Client: The target is a bacterial acetolactate synthase, possibly just one domain: MNPHTLAQPAFAQHTLHIHAQPRPEVMERVLRVVRHRGFNLCALNMEQDCQQLRITVTVESVRPIQQLWSQLVKLVDVSRVDALEQQPRIRA

The starting binder is this nanobody: EVQLVESGGGLVQAGESLRLSCAASGSVGIIGEWGWYRQPPGKQREGVAAIYSNGATEYAESVKGRFAISKANAKNTVYLQMNSLRPEDTAVYYCKVKQFRGSYWGQGTQVTVSS

The predicted pose of the binder on its target:
């Protein structure tokens, strides 16, 4: 069996949960950082109430996800960025 | 790996103040969150205060206005200033840091507040 037949492309997808203040410009800043740091956006979900904004982004890139994480945690109005463990999947 | 050492605990009278310190050493990179937690006698560990990489802070309702968290990034150290202490603040206080994929805890420091 050729290993390439069982494997997805080399990039792992990464999912980050971003906890932020519910201000209008926060989503735009997050997406700008994702693009400027060379990450492809695969999925995006946003939930907001009067006290919290929670953004879930799924991204992929040749770049280490820690580079994106380190920039997101520095954003104004972003308090916490949690990384969910993602592993390359092998399709059966 | 990151090691955390808390200091500054002790025995004080109600109404007095203490300042806790937590110094991080080892492979310290960017820390996304510093936290103080406490475990009162016979109870579960509970969150007390947090300070994030961007400087924002959060506090448990029971300590708002009395406790203040701060950090000194150049020293990889977080502080908890505890004012107007009450007997119910008696606990082992733990420092926690959260990096990209790892969380690390200190050994804890005892704070005892007598009335």
């Amino acid at each position: 069996m050729n290993p390439h037949t069982l494997a997805q492309p080399a990039f792992a997808q990464h999912t980050l949960h971003i906890h932020a203040q519910p201000r209008p410009e926060v989503m735009e800043r997050v997406l700008r950082v994702v693009r400027h740091r060379g990450f492809n956006l695969c999925a995006l979900n946003m939930e907001q109430d009067c006290q919290q904004l929670r953004i879930t982004v799924t991204v992929e890139s040749v770049r280490p996800i820690q580079q994106l994480w380190s920039q997101l945690v520095k954003l104004v109005d972003v308090s916490r960025v949690d990384a969910l463990e993602q592993q390359p999947r092998i399709r059966a | 790996e990151v090691q955390l050492v808390e200091s500054g605990g002790g025995l004080v009278q109600a109404g007095e103040s203490l300042r806790l310190s937590c110094a991080a050493s080892g492979s310290v990179g960017i820390i996304g969150e510093w936290g103080w937690y406490r475990q009162p006698p016979g109870k579960q560990r509970e969150g007390v205060a947090a300070i994030y990489s961007n400087g924002a802070t959060e506090y448990a309702e029971s300590v708002k206005g009395r406790f203040a968290i701060s950090k000194a990034n150049a020293k990889n150290t977080v502080y908890l200033q505890m004012n107007s202490l009450r007997p119910e603040d008696t606990a082992v206080y733990y420092c926690k840091v959260k990096q990209f994929r790892g969380s690390y805890w200190g050994q804890g420091t005892q704070v005892t507040v007598s009335s």

How does it sit on the target?

Consultant: The model cannot place it with confidence. All structures and binding changes here are computed, not measured, and reflect how a structure prediction model judges each variant's interface. Numbering runs sequentially along each chain, with no antibody scheme. Every edit is to the binder, and each trial is compared with the template, the best design so far.

Client: What about Y52D in CDR2 with F100S in CDR3?

Consultant: The pair is expected to hurt. Two aromatic rings give way to small polar groups, but with no reliable pose before or after, contacts cannot explain why.

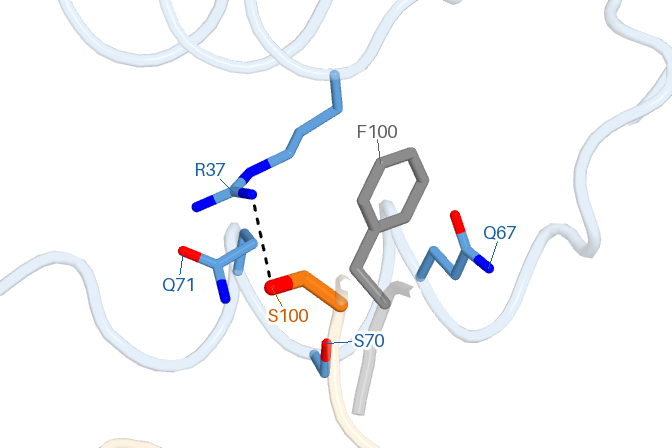
F100S near target Arg37, Gln67, Ser70 and Gln71, with the old binder overlaid on the new pose (old side chain gray, new orange, target blue). Dashes in these pictures mark polar contacts in a single prediction; the description keeps to bonds found in a majority of the models.

Client: And A56V, in CDR2?

Consultant: That variant is less likely to bind, by the model. Valine adds a little nonpolar bulk, but the binder's placement remains uncertain and the cause unclear.

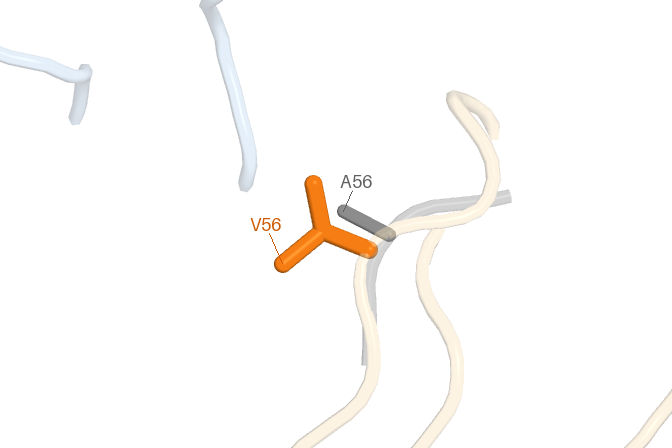
A56V, with no target residue close enough to show.

Client: What does N54S do in the same loop?

Consultant: It is predicted to stabilize the complex, and becomes the template. A defined pose emerges: binder Ser54 makes a backbone-to-backbone hydrogen bond with target Val73 and another hydrogen bond to the backbone of target Val78. The shorter side chain may let CDR2 settle closer than asparagine allows.

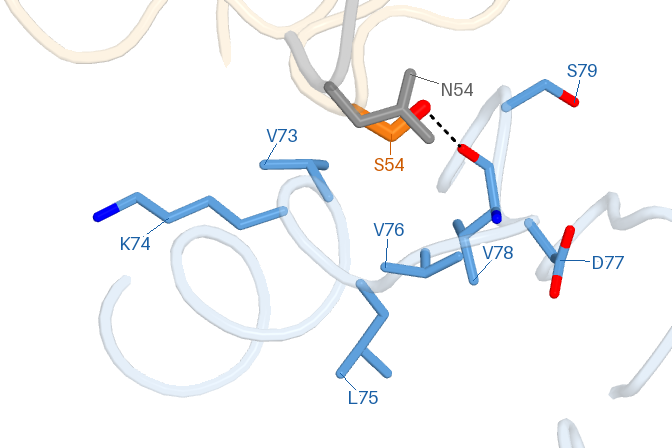
N54S beside target Val73 through Ser79.

Client: How about E33Y in CDR1 with Y52L?

Consultant: Together they are expected to hurt badly. In the template, binder Glu33 forms a salt bridge with target Arg80, while binder Tyr52 lies against target Ser79 and Arg80. Removing both the charge and the ring leaves no dependable pose, though this trial cannot divide the blame.

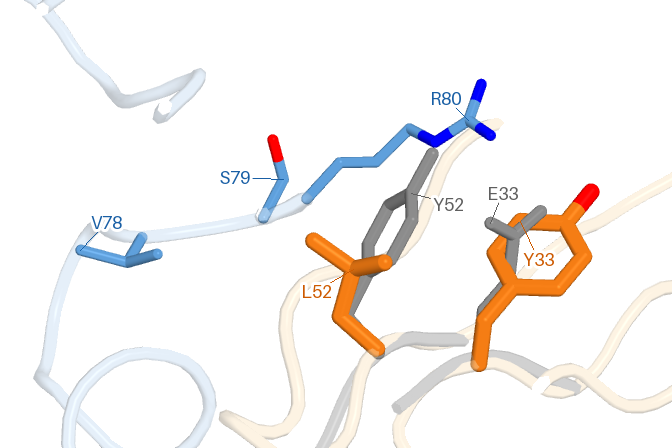
E33Y and Y52L overlaid on the template's pose, near target Val78, Ser79 and Arg80.

Client: What happens with S54A?

Consultant: Predicted binding is about the same, so serine stays. Alanine loses the hydrogen bonds and only grazes target Val73, Lys74, Leu75 and Val78. That suggests smallness matters more here than those bonds do.

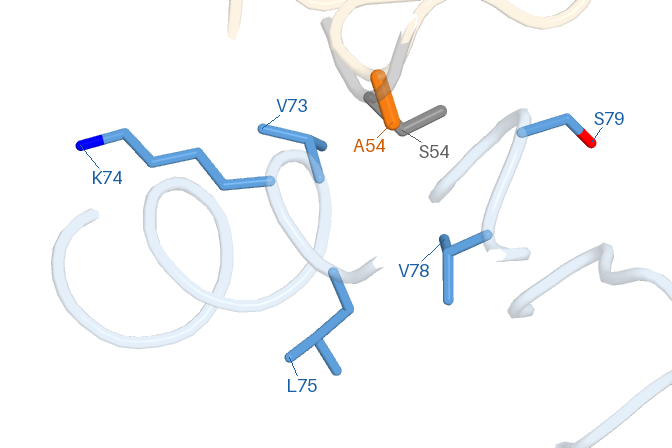
S54A near target Val73, Lys74, Leu75, Val78 and Ser79.

Client: And E58G, in CDR2?

Consultant: The model expects it to hurt. Binder Glu58 only brushes target Ser79, yet with glycine the pose becomes uncertain. So light a contact hardly explains that, although glycine might loosen the backbone.

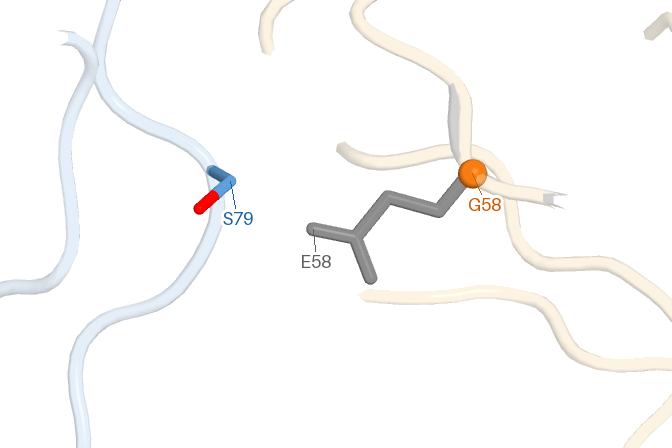
E58G near target Ser79.

Client: What about K98H with F100Q, both in CDR3?

Consultant: This variant is far less likely to bind, by the model, and has no clear pose. In the template, binder Lys98 forms a salt bridge with target Asp82, despite the like charge of target Arg80 nearby. Binder Phe100 nestles against target Ile65, Gln66, Trp69 and Ala83. Histidine is mostly uncharged and glutamine is polar, so either could be responsible.

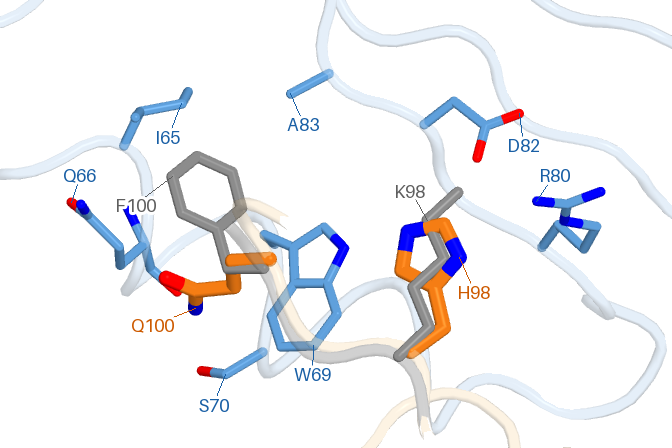
K98H and F100Q overlaid on the template's pose, with target residues including Ile65, Trp69, Arg80 and Asp82.

Client: How does Y52K with S54T fare?

Consultant: It is predicted to destabilize the complex sharply, and the model can no longer place the binder. Lysine replaces the ring beside target Arg80 with a positive charge that may repel it. Threonine adds a branch where serine meets the backbone of target Val73 and Val78, possibly crowding it. The effects cannot be separated.

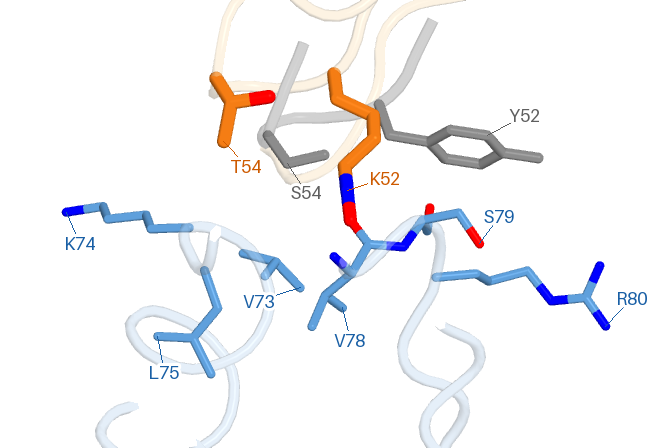
Y52K and S54T near target Val73, Lys74, Leu75, Val78, Ser79 and Arg80.

Client: What about I30E in CDR1 together with A56V?

Consultant: The combination is expected to help, and both edits join the template. Binder Glu30 keeps isoleucine's contact with target Trp69 and adds a salt bridge to target Lys74. Binder Val56 rests against target Asp77, where alanine had no consistent partner. Neither edit earns sole credit. A56V alone was predicted to hurt the starting design, so its effect may depend on context, or Glu30 may outweigh it.

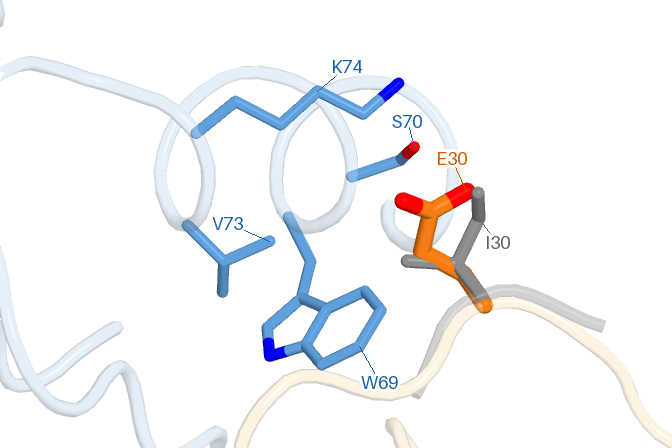
I30E near target Trp69, Ser70, Val73 and Lys74.

Client: And E33F?

Consultant: A large predicted destabilization follows, along with loss of the pose. Phenylalanine cannot make glutamate's salt bridge to target Arg80. This single edit, consistent with the earlier tyrosine variant, suggests the position needs its negative charge or cannot fit a ring.

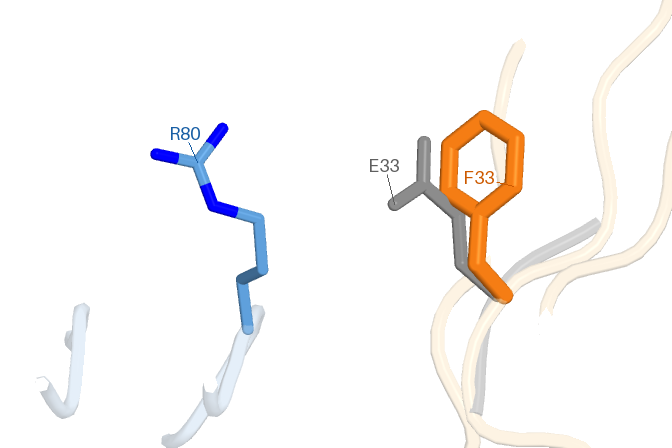
E33F beside target Arg80.

Client: What does V56I do?

Consultant: The model finds it about equally likely to bind, so valine remains. Isoleucine reaches beyond target Asp77 to Val78 and Ser79, but the added contact brings no evident benefit.

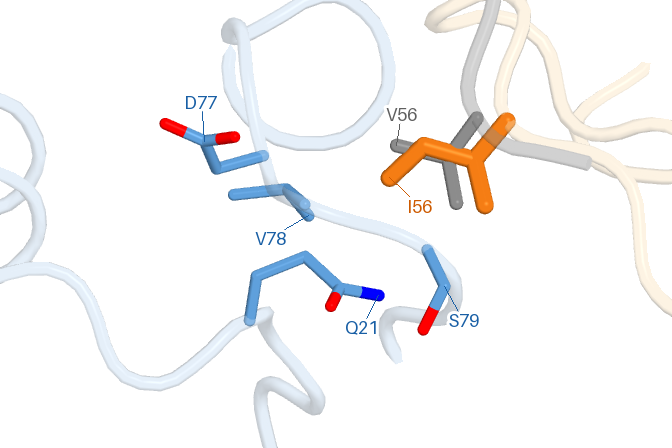
V56I near target Gln21, Asp77, Val78 and Ser79.

Client: How about K98R with G102S, in CDR3?

Consultant: This design is more likely to bind, by the model, and both edits carry forward. Binder Arg98 gives up lysine's salt bridge with target Asp82 and lies against target Arg80. Their charges still match, but flat guanidinium groups can stack, which may offset the repulsion. Position 102 has no lasting target contact before or after, while binder Arg101 gains a hydrogen bond to the backbone of target Leu84. The loop may have shifted, through either edit.

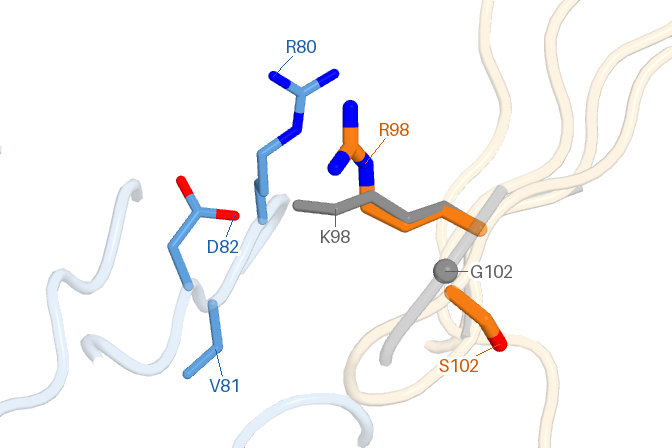
K98R and G102S, with target Arg80, Val81 and Asp82.

Client: And F100T?

Consultant: That is expected to hurt severely, leaving no trustworthy pose. Threonine is probably too small and polar to cover target Ile65, Gln66, Trp69 and Ala83 as phenylalanine does. With only one edit, the loss belongs to this position.

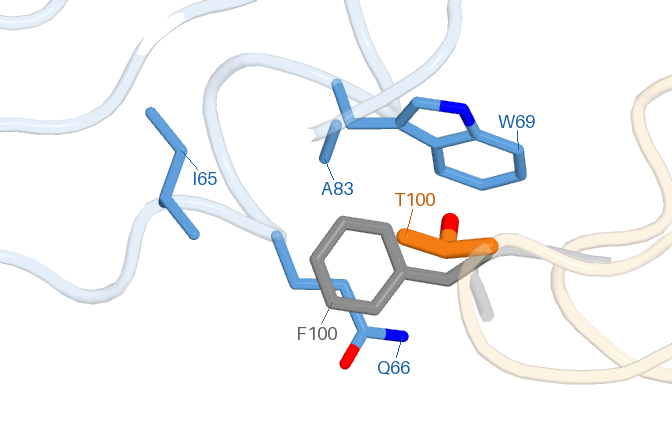
F100T overlaid on the template's pose, near target Ile65, Gln66, Trp69 and Ala83.

Client: What about G32P in CDR1 with F100I?

Consultant: The model predicts a much less stable complex, without a settled pose. Binder Gly32 lightly touches target Trp69, and proline could distort that loop. Isoleucine keeps position 100 hydrophobic but lacks the broad ring that meets the Trp69 patch. Since the edits come together, we cannot conclude that isoleucine alone would be harmful.

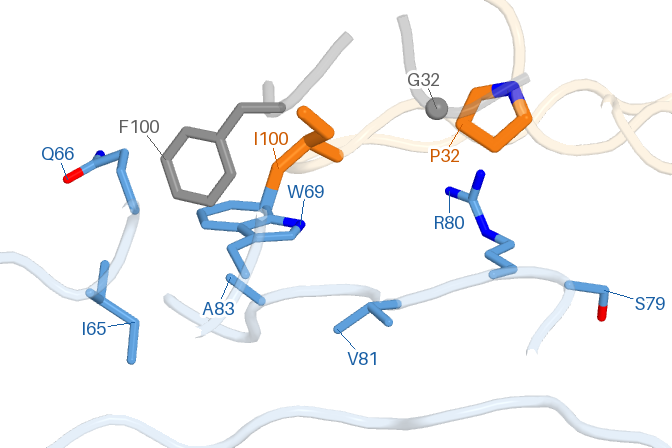
G32P and F100I, with target residues including Ile65, Gln66, Trp69 and Ala83.

Client: How does Y52T with S54K fare?

Consultant: It is much less likely to bind, by the model, and its placement is unresolved. Threonine removes the ring lying on target Ser79 and Arg80. Lysine puts a long, positive side chain where serine bonds to the target backbone, close to target Lys74. Either might disrupt CDR2's fit.

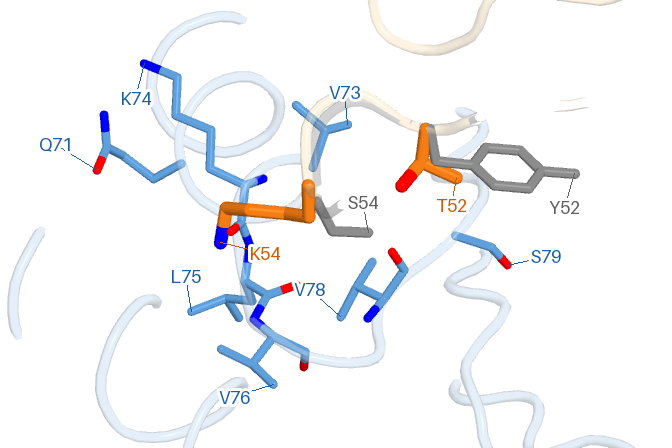
Y52T and S54K overlaid on the template's pose, with target residues including Val73, Lys74, Val78 and Ser79.

Client: And Y52E?

Consultant: Alone, it is predicted to destabilize the complex greatly, and the pose is lost. Glutamate might seem a natural partner for target Arg80, but it does not replace tyrosine's packing there and on target Ser79. Every variant lacking this tyrosine fares worse, suggesting that the ring matters more than charge.

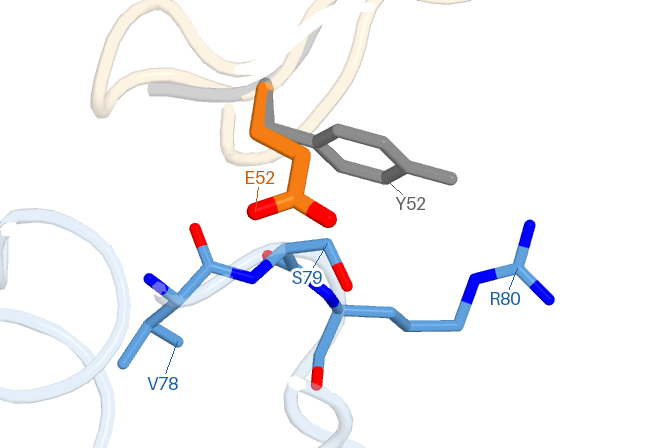
Y52E overlaid on the template's pose, near target Val78, Ser79 and Arg80.

Client: Which design comes out best overall?

Consultant: The one carrying I30E, N54S, A56V, K98R and G102S: EVQLVESGGGLVQAGESLRLSCAASGSVGEIGEWGWYRQPPGKQREGVAAIYSSGVTEYAESVKGRFAISKANAKNTVYLQMNSLRPEDTAVYYCKVRQFRSSYWGQGTQVTVSS

By the model, it is far more likely to bind than the start, though confidence in its interface is only moderate.

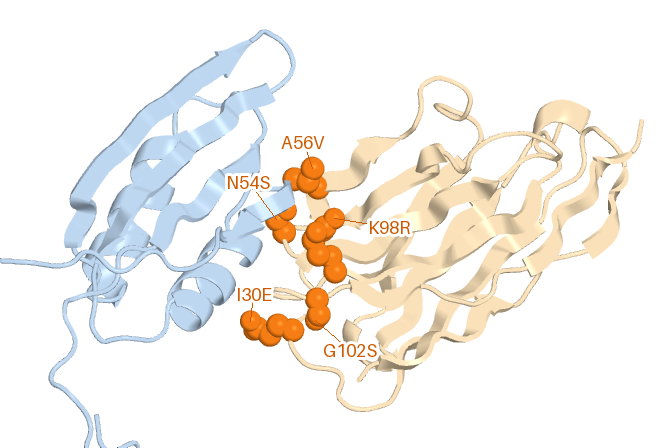
The final complex, with the target pale blue, the binder pale orange and side chains differing from the start as orange spheres.

Client: So what does this target want from a binder?

Consultant: The predictions favor a binder spanning the target's Ile65 to Lys74 helical face and the strand around Arg80. Single edits point most strongly to three binder residues: acidic Glu33 pairing with target Arg80, aromatic Tyr52 on target Ser79 and Arg80, and aromatic Phe100 on the patch around target Trp69. They also favor a small residue, serine or alanine, at position 54, while neighboring Ser53 rests on target Val73.

With support only from paired edits, they favor binder Glu30 beside target Trp69 and Lys74, and binder Arg98 against target Arg80, accompanied by Ser102 and by Arg101's bond to target Leu84. At binder position 56, valine meets target Gln21 and Asp77, and isoleucine looks comparable. The changes to avoid, on these predictions, are a ring at 33, loss of the rings at 52 or 100, glycine at 58, and probably extra bulk at 54.